A helical surface that mixes exposed hydrophobic side chains with both acidic and basic ones poses a double problem: a binder must cover the nonpolar patches without stranding the charges beside them. The target here, flagellar protein FliT from Paenibacillus, presents such a surface to an antibody Fv.

Target sequence: MSVDDYLDLLNYAKAIKDGQWQADIIERLKNLSAAAESPQIQEESVIELWSRFDAINIMIMKLFEKLRENEHSEQQFQWKEQLWELRLERSILSKKILNRYIRIR

Starting Fv: VH: EVQLVESGGGLIQPGGSLRLSCVVSGFTVSNAWMSWIRQAPGKGLEWVSVIRRDGSTYYADSVKGRFTISRDSSQNTLYLQMNSLRAEDTAVYYCARTGSELYAWGQGTLVTVSS VL: DIQMTQSPSPLSASVGDRVTITCQASQDVGTFLNWYQQKPGKAPKLLIHDASKLQAGVPSRFSGSGSGTDFTFTISSLQPEDIATYYCQQIDAYSSTFGGGTKVEIK

The predicted pose of the binder on its target:
């Protein structure tokens, strides 16, 4: 998980006005050097959660592009359903990420 | 033109079994989250069960172990197998596509569990 | 299990009144909350999805707001055809919960 990944996530948290999530991301950024010295098991779990989160965001972006570029497609309904599912999965995953960092504190 | 038509409701004794069917037209049943929602006479809405697009299923605690949601994509039909029925299962049962802005509800089928 | 506490129930108001209905979730549900209208003998009708997004064809006097645990549904000017019971519904990945309902009647 790079600093750029955390900054992208912080921008997203600001866009959805999630003040608690913003504070948690900022705290994670402050602790990156400390986390690099932590047991590798902790680092691998966090990396896996963030990797899944990044993958979901990429899929969401691709669906938004399909919806925008294909306004008259019969697949519009299917893409909207997939988008809704990905948004819900992203919400669940973000809670898992926050719980992981809260427990580490 | 989306239609959901429930059937299979009726009068049954406690401990009995019923299978509800919901014939879907206007979309493919496996391409949506499909739910059963019930409403006891004069009462509010109660979520019963869901089957997700990936086939995973979830149940309300009040029906877990007794009810089974399933689907048949070749017939475009959603099912609810209800076993070990109790008086408190008496309700109108709705078949629904829920969870997103693309919603649809059937008109419901009445299940009455009484001696 | 997430619990949804909906109030008031019931509610009496006059035509033209501003009507406000609230739902409180026992846990943070983000914006994954819908509002339904149900008339007697009919299936529920979705009015608002994602806490605040009005369904196509739903009159603009209906609105929703909130996120997290506190949600508000508003009818800006009550009309006779708005007599119904209103329900909130939260959806998560594994379950769903409806509020207890608010029956809206004309005085």
């Amino acid at each position: 998980m790079s600093v750029d990944d955390y900054l992208d996530l912080l921008n997203y948290a600001k866009a959805i006005k999630d003040g608690q999530w913003q504070a948690d991301i900022i705290e994670r950024l402050k602790n990156l050097s400390a986390a690099a010295e932590s047991p590798q098991i902790q680092e691998e779990s966090v990396i896996e959660l963030w990797s899944r989160f990044d993958a979901i965001n990429i899929m969401i972006m691709k669906l938004f592009e399909k919806l925008r570029e294909n306004e008259h497609s019969e697949q519009q309904f299917q893409w909207k359903e997939q988008l809704w599912e990905l948004r819900l999965e992203r919400s669940i995953l973000s809670k898992k990420i926050l719980n992981r960092y809260i427990r580490i504190r | 033109e989306v239609q959901l038509v429930e059937s299979g409701g009726g009068l049954i004794q406690p401990g009995g079994s019923l299978r509800l069917s919901c014939v879907v037209s206007g979309f493919t049943v496996s391409n949506a989250w499909m739910s059963w929602i019930r409403q006891a006479p004069g009462k509010g809405l109660e979520w019963v069960s869901v089957i997700r697009r990936d086939g995973s299923t979830y149940y309300a605690d009040s029906v877990k172990g007794r009810f089974t949601i399933s689907r048949d994509s070749s017939q475009n039909t959603l099912y609810l197998q209800m076993n070990s029925l109790r008086a408190e299962d008496t309700a109108v049962y709705y078949c629904a596509r829920t969870g997103s802005e693309l919603y649809a509800w059937g008109q419901g089928t009445l299940v009455t569990v009484s001696s | 299990d997430i619990q949804m506490t909906q109030s008031p129930s019931p509610l009496s108001a006059s035509v033209g009144d501003r009507v406000t209905i609230t739902c409180q979730a026992s846990q943070d549900v983000g914006t994954f909350l819908n509002w339904y209208q149900q008339k007697p003998g009919k299936a529920p009708k979705l009015l608002i999805h994602d806490a605040s997004k009005l369904q196509a064809g739903v009159p603009s006097r209906f609105s929703g707001s909130g996120s997290g645990t506190d949600f508000t549904f508003t009818i800006s000017s009550l009309q006779p055809e708005d007599i119904a019971t209103y329900y909130c519904q939260q959806i998560d990945a594994y379950s769903s919960t409806f509020g207890g309902g608010t029956k809206v009647e004309i005085k």

Heavy and light chain residues carry the prefixes H: and L:, and target residues have none. Numbering is sequential along each chain. All structures and effects on binding are computational judgements from a structure prediction model, not measurements.

Initially, H:W33, H:S100 and L:I91 surround W84, while L:F32 lies against R87, L88 and S91. Salt bridges join H:R53 to E85, H:R97 to E81, H:E101 to K80 and L:D50 to R87. Each variant is compared with the parent, the best design up to that point.

## H:A32K and H:G99W

This variant is less likely to bind, by the model, and is discarded. H:A32 in CDR-H1 only grazes E81, and H:G99 in CDR-H3 only grazes W84. With both enlarged, the model cannot place the Fv reliably. Crowding is plausible, but no contacts are available to confirm it.

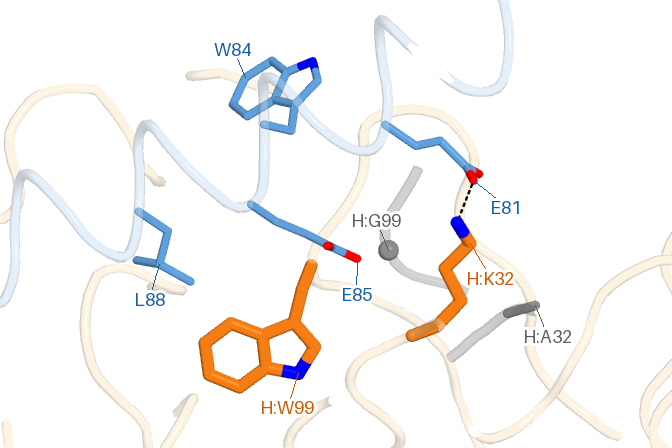
H:A32K and H:G99W with target E81, W84, E85 and L88; close-ups show old side chains in gray, new ones in orange and target residues in blue. In every panel, a dashed line is a polar contact in that particular model; the text follows the consensus of the predictions, so the two can differ.

## H:S100P and L:F32L

The pair is predicted to be tolerated, without gain, so the parent stays. Proline in CDR-H3 keeps the W84 contact and adds E81. Leucine in CDR-L1 meets W84 but gives up the ring's contacts with R87, L88 and S91, and the L:D50 salt bridge to R87 disappears. Gains and losses may cancel.

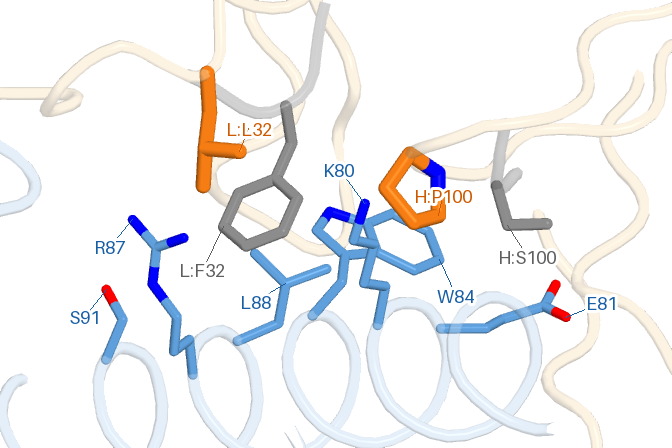
H:S100P and L:F32L with target K80, E81, W84, R87, L88 and S91.

## L:I91L and L:D92N

The modelled interaction gets stronger, and both CDR-L3 replacements are carried forward. Leucine rests against W84 as isoleucine did. Whereas L:D92 only brushed L88, asparagine hydrogen-bonds to S91, although L:A93 loses I92. A neutral amide may suit this partly nonpolar spot better than a carboxylate, but neither replacement is tested alone.

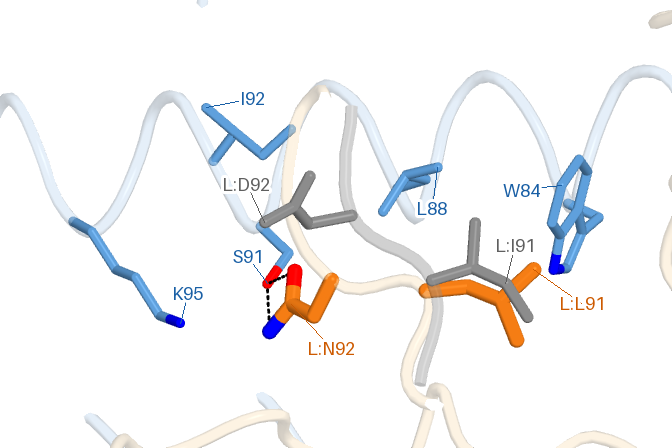
L:I91L and L:D92N with target W84, L88, S91, I92 and K95, the old binder laid onto the new pose.

## L:N92Q

A weaker binder is expected, and asparagine stays. Glutamine still hydrogen-bonds to S91, so the direct contact does not explain the decline. L:K53 now approaches the like-charged R87, suggesting that the longer side chain may shift the light chain unfavorably.

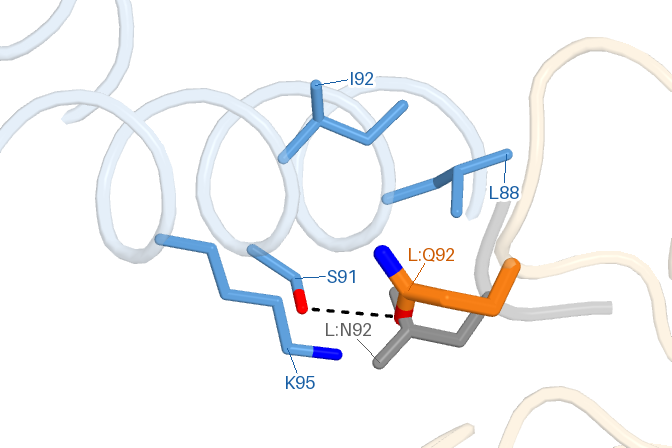
L:N92Q with target L88, S91, I92 and K95.

## H:W33R and H:G99P

Together these are predicted to be advantageous, and the variant becomes the parent. In CDR-H1, arginine retains tryptophan's contacts with W84 and E85, gives up L88, and turns the hydrogen bond to E85 into a salt bridge. Proline lies against W84, which glycine scarcely reached.

Nearby, H:R52 forms salt bridges to E85 and E89 and L:Y94 hydrogen-bonds to E89, while H:R53 leaves E85 and H:S100 leaves W84. Better pairing of the acidic patch and a stiffer CDR-H3 could both contribute.

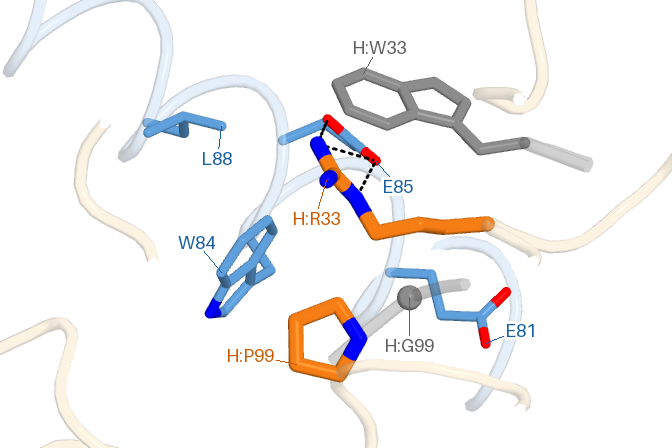
H:W33R and H:G99P with target E81, W84, E85 and L88.

## H:R33Y and H:R97Y

The model makes this variant less likely to bind, so both arginines stay. H:Y33 covers W84, E85 and L88, and H:Y97 in CDR-H3 touches F77 and hydrogen-bonds to E81. However, the original salt bridges to E85 and E81 are gone, and L:Y94 loses E89. H:R53 takes over both glutamates, apparently without making up the difference.

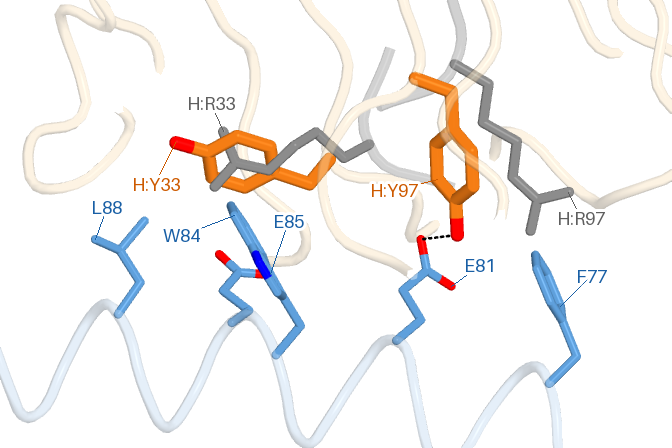
H:R33Y and H:R97Y with target F77, E81, W84, E85 and L88.

## H:R33N

This replacement is predicted to be severely damaging and is dropped. Asparagine hydrogen-bonds to E85 but loses the salt bridge and the packing against W84 and E85; L:Y94 again releases E89. Tryptophan, arginine and tyrosine all reach W84 from here, so size probably matters alongside charge.

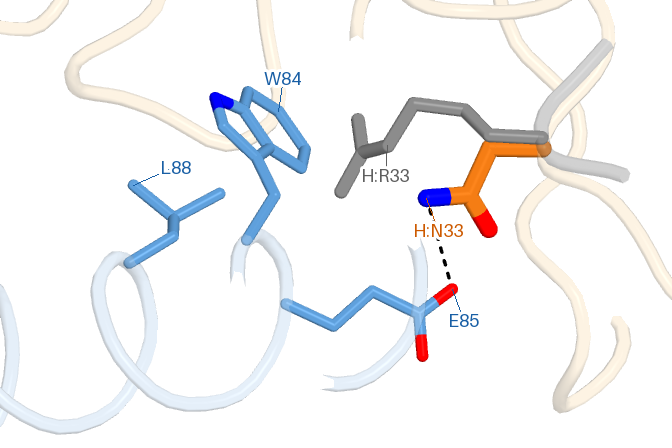
H:R33N with target W84, E85 and L88.

## L:L91V and L:Y94D

The modelled interaction weakens, and the parent is retained. The shorter valine leaves W84 and only skims L88 and I92. Aspartate in CDR-L3 gains a salt bridge to K96 but forfeits tyrosine's hydrogen bond to E89 and its packing with E89 and I92. The H:R52–E85 and H:E101–K80 pairs also break. A peripheral charge pair seems poor compensation for these losses.

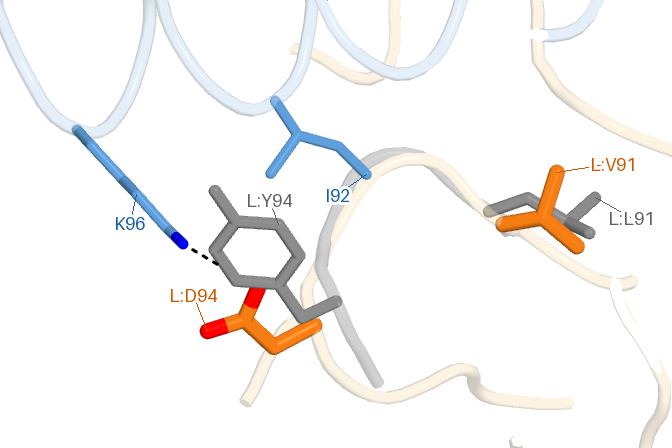
L:L91V and L:Y94D with target I92 and K96, the old binder laid onto the new pose.

## L:D28Y and L:F32S

A much weaker binder is expected, and neither CDR-L1 replacement is kept. In the parent, L:D28 makes a backbone hydrogen bond with K95, and L:F32 spans W84, R87, L88 and S91. The variant has no dependable pose. Serine probably covers too little of that surface, though the tyrosine may also be responsible.

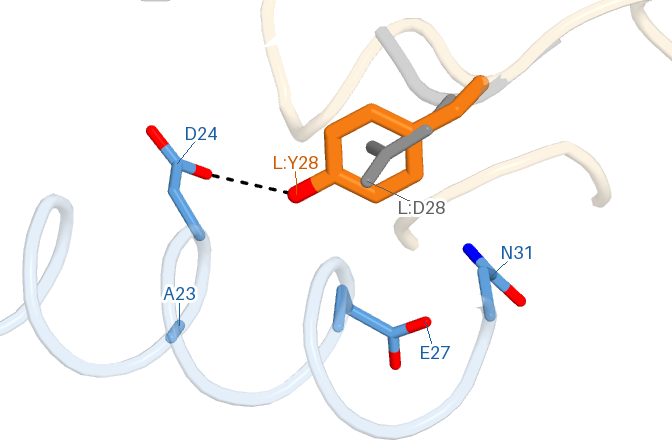
L:D28Y with target A23, D24, E27 and N31.

## H:P99K and L:G30H

By the model, this variant is far less likely to bind, and it is set aside. H:P99 had rested on W84, while L:G30 in CDR-L1 had no stable target contact. The new complex is too uncertain to interpret. Replacing proline or glycine can alter a loop's shape, so either could be the cause.

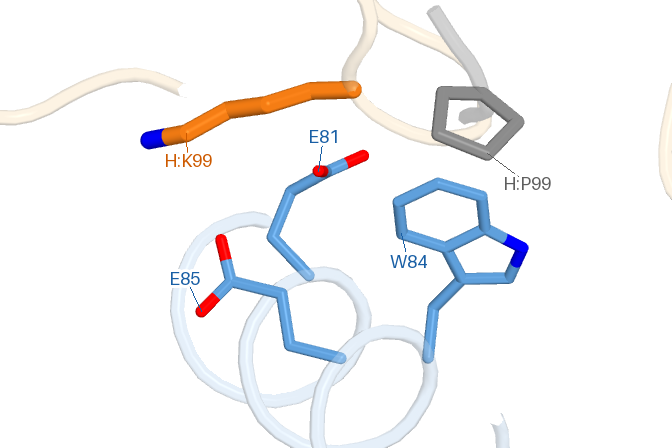
H:P99K with target E81, W84 and E85.

## L:Q27E

The modelled interaction is essentially unchanged, and the replacement is not adopted. Glutamine in CDR-L1 makes no lasting contact, whereas glutamate forms a salt bridge with K95. At the interface rim, such a pair may be worth little more than the hydration it displaces.

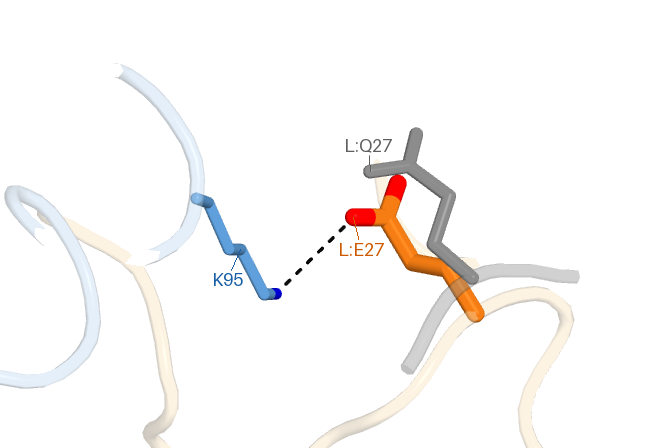
L:Q27E with target K95.

## H:S100I

This variant is expected to be a much stronger binder and becomes the parent. Serine, at this stage, touches and hydrogen-bonds to E81. Isoleucine gives up that bond but fits against K80, E81 and W84. The gain probably comes from covering the indole and the aliphatic stems of the charged residues. Proline, tried earlier alongside L:F32L, did not reach K80.

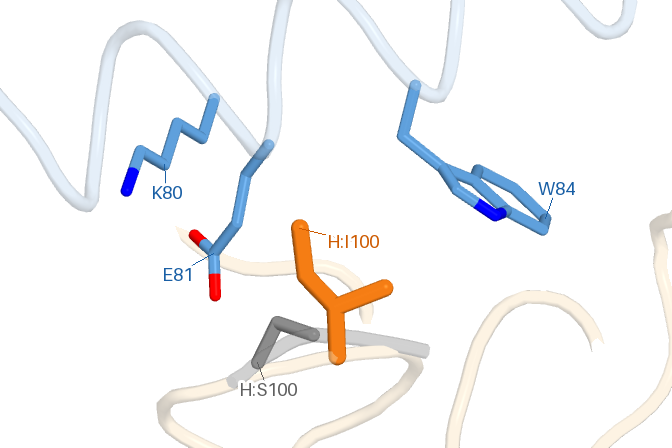
H:S100I with target K80, E81 and W84.

## H:R52Y and H:L102Q

The modelled interaction gets much weaker, and the parent stands. Tyrosine in CDR-H2 abandons the salt bridges to E85 and E89 for glancing contact with L88 and I92. Glutamine in CDR-H3 trades leucine's packing against F77 for a backbone hydrogen bond with E81. The H:R33–E85 and H:P99–W84 contacts also vanish, suggesting broad disruption that cannot be assigned to either replacement.

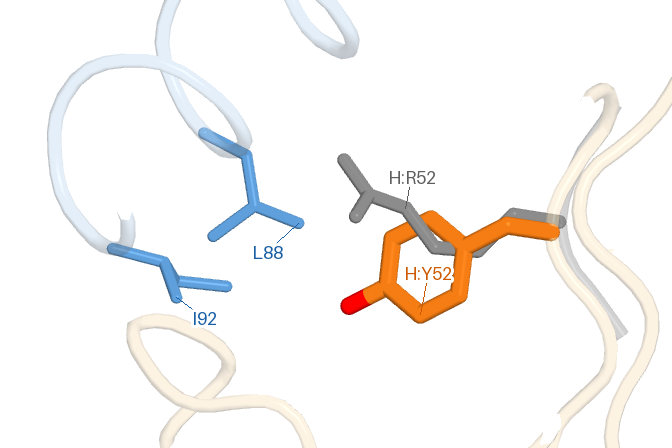
H:R52Y with target L88 and I92, the old binder laid onto the new pose.

## L:D50Y

The replacement is predicted to be damaging and is not kept. Aspartate in CDR-L2 hydrogen-bonds to W84 and pairs with R87. Tyrosine lies against W84 but provides neither polar interaction, and L:T31 loses its hydrogen bond to R87. Charge pairing appears more valuable here than added aromatic surface.

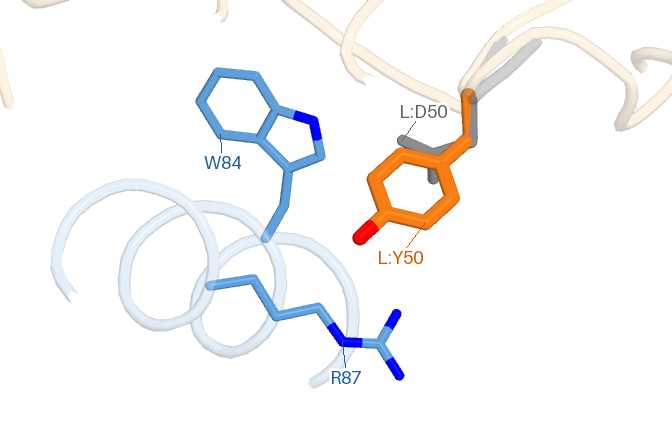
L:D50Y with target W84 and R87.

## H:R97L and L:F32W

This pair makes binding far less likely, by the model, and is rejected. Leucine cannot reproduce the H:R97 salt bridge to E81, and tryptophan may be too bulky for phenylalanine's place against W84, R87, L88 and S91. With no trustworthy pose, both explanations remain conjecture.

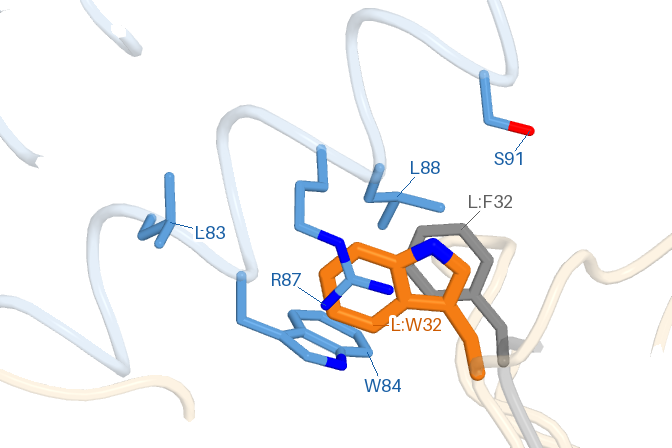
L:F32W with target L83, W84, R87, L88 and S91, the variant laid onto the earlier design's pose.

## What the predictions favor

The best design carries H:W33R, H:G99P, H:S100I, L:I91L and L:D92N. Its interface is modelled with confidence, and it is expected to be a much stronger binder than the starting Fv.

Final Fv: VH: EVQLVESGGGLIQPGGSLRLSCVVSGFTVSNARMSWIRQAPGKGLEWVSVIRRDGSTYYADSVKGRFTISRDSSQNTLYLQMNSLRAEDTAVYYCARTPIELYAWGQGTLVTVSS VL: DIQMTQSPSPLSASVGDRVTITCQASQDVGTFLNWYQQKPGKAPKLLIHDASKLQAGVPSRFSGSGSGTDFTFTISSLQPEDIATYYCQQLNAYSSTFGGGTKVEIK

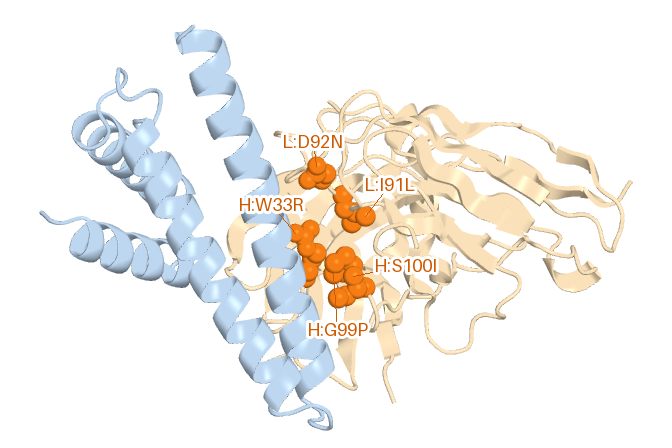
The whole final complex, with the target pale blue, the binder pale orange and side chains that differ from the start as orange spheres.

The predictions favor enclosing W84 with nonpolar surface from H:P99, H:I100, L:F32 and L:L91, with H:L102 covering F77. The clearest single gain comes from isoleucine at H:100.

Around this core, they favor complementary charges: arginines at H:33, H:52 and H:97 for E85, E89 and E81, and acids at H:101 and L:50 for K80 and R87. Asparagine suits S91 better than glutamine at L:92, and L:Y94 serves both E89 and I92.

The replacements to avoid, by the model, are those that shorten H:33 or trade central salt bridges for neutral side chains. Large residues at H:99 and serine or tryptophan at L:32 are also suspect, although they appear only in paired replacements. Extra salt bridges to K95 or K96 at the rim bring no predicted benefit in these variants.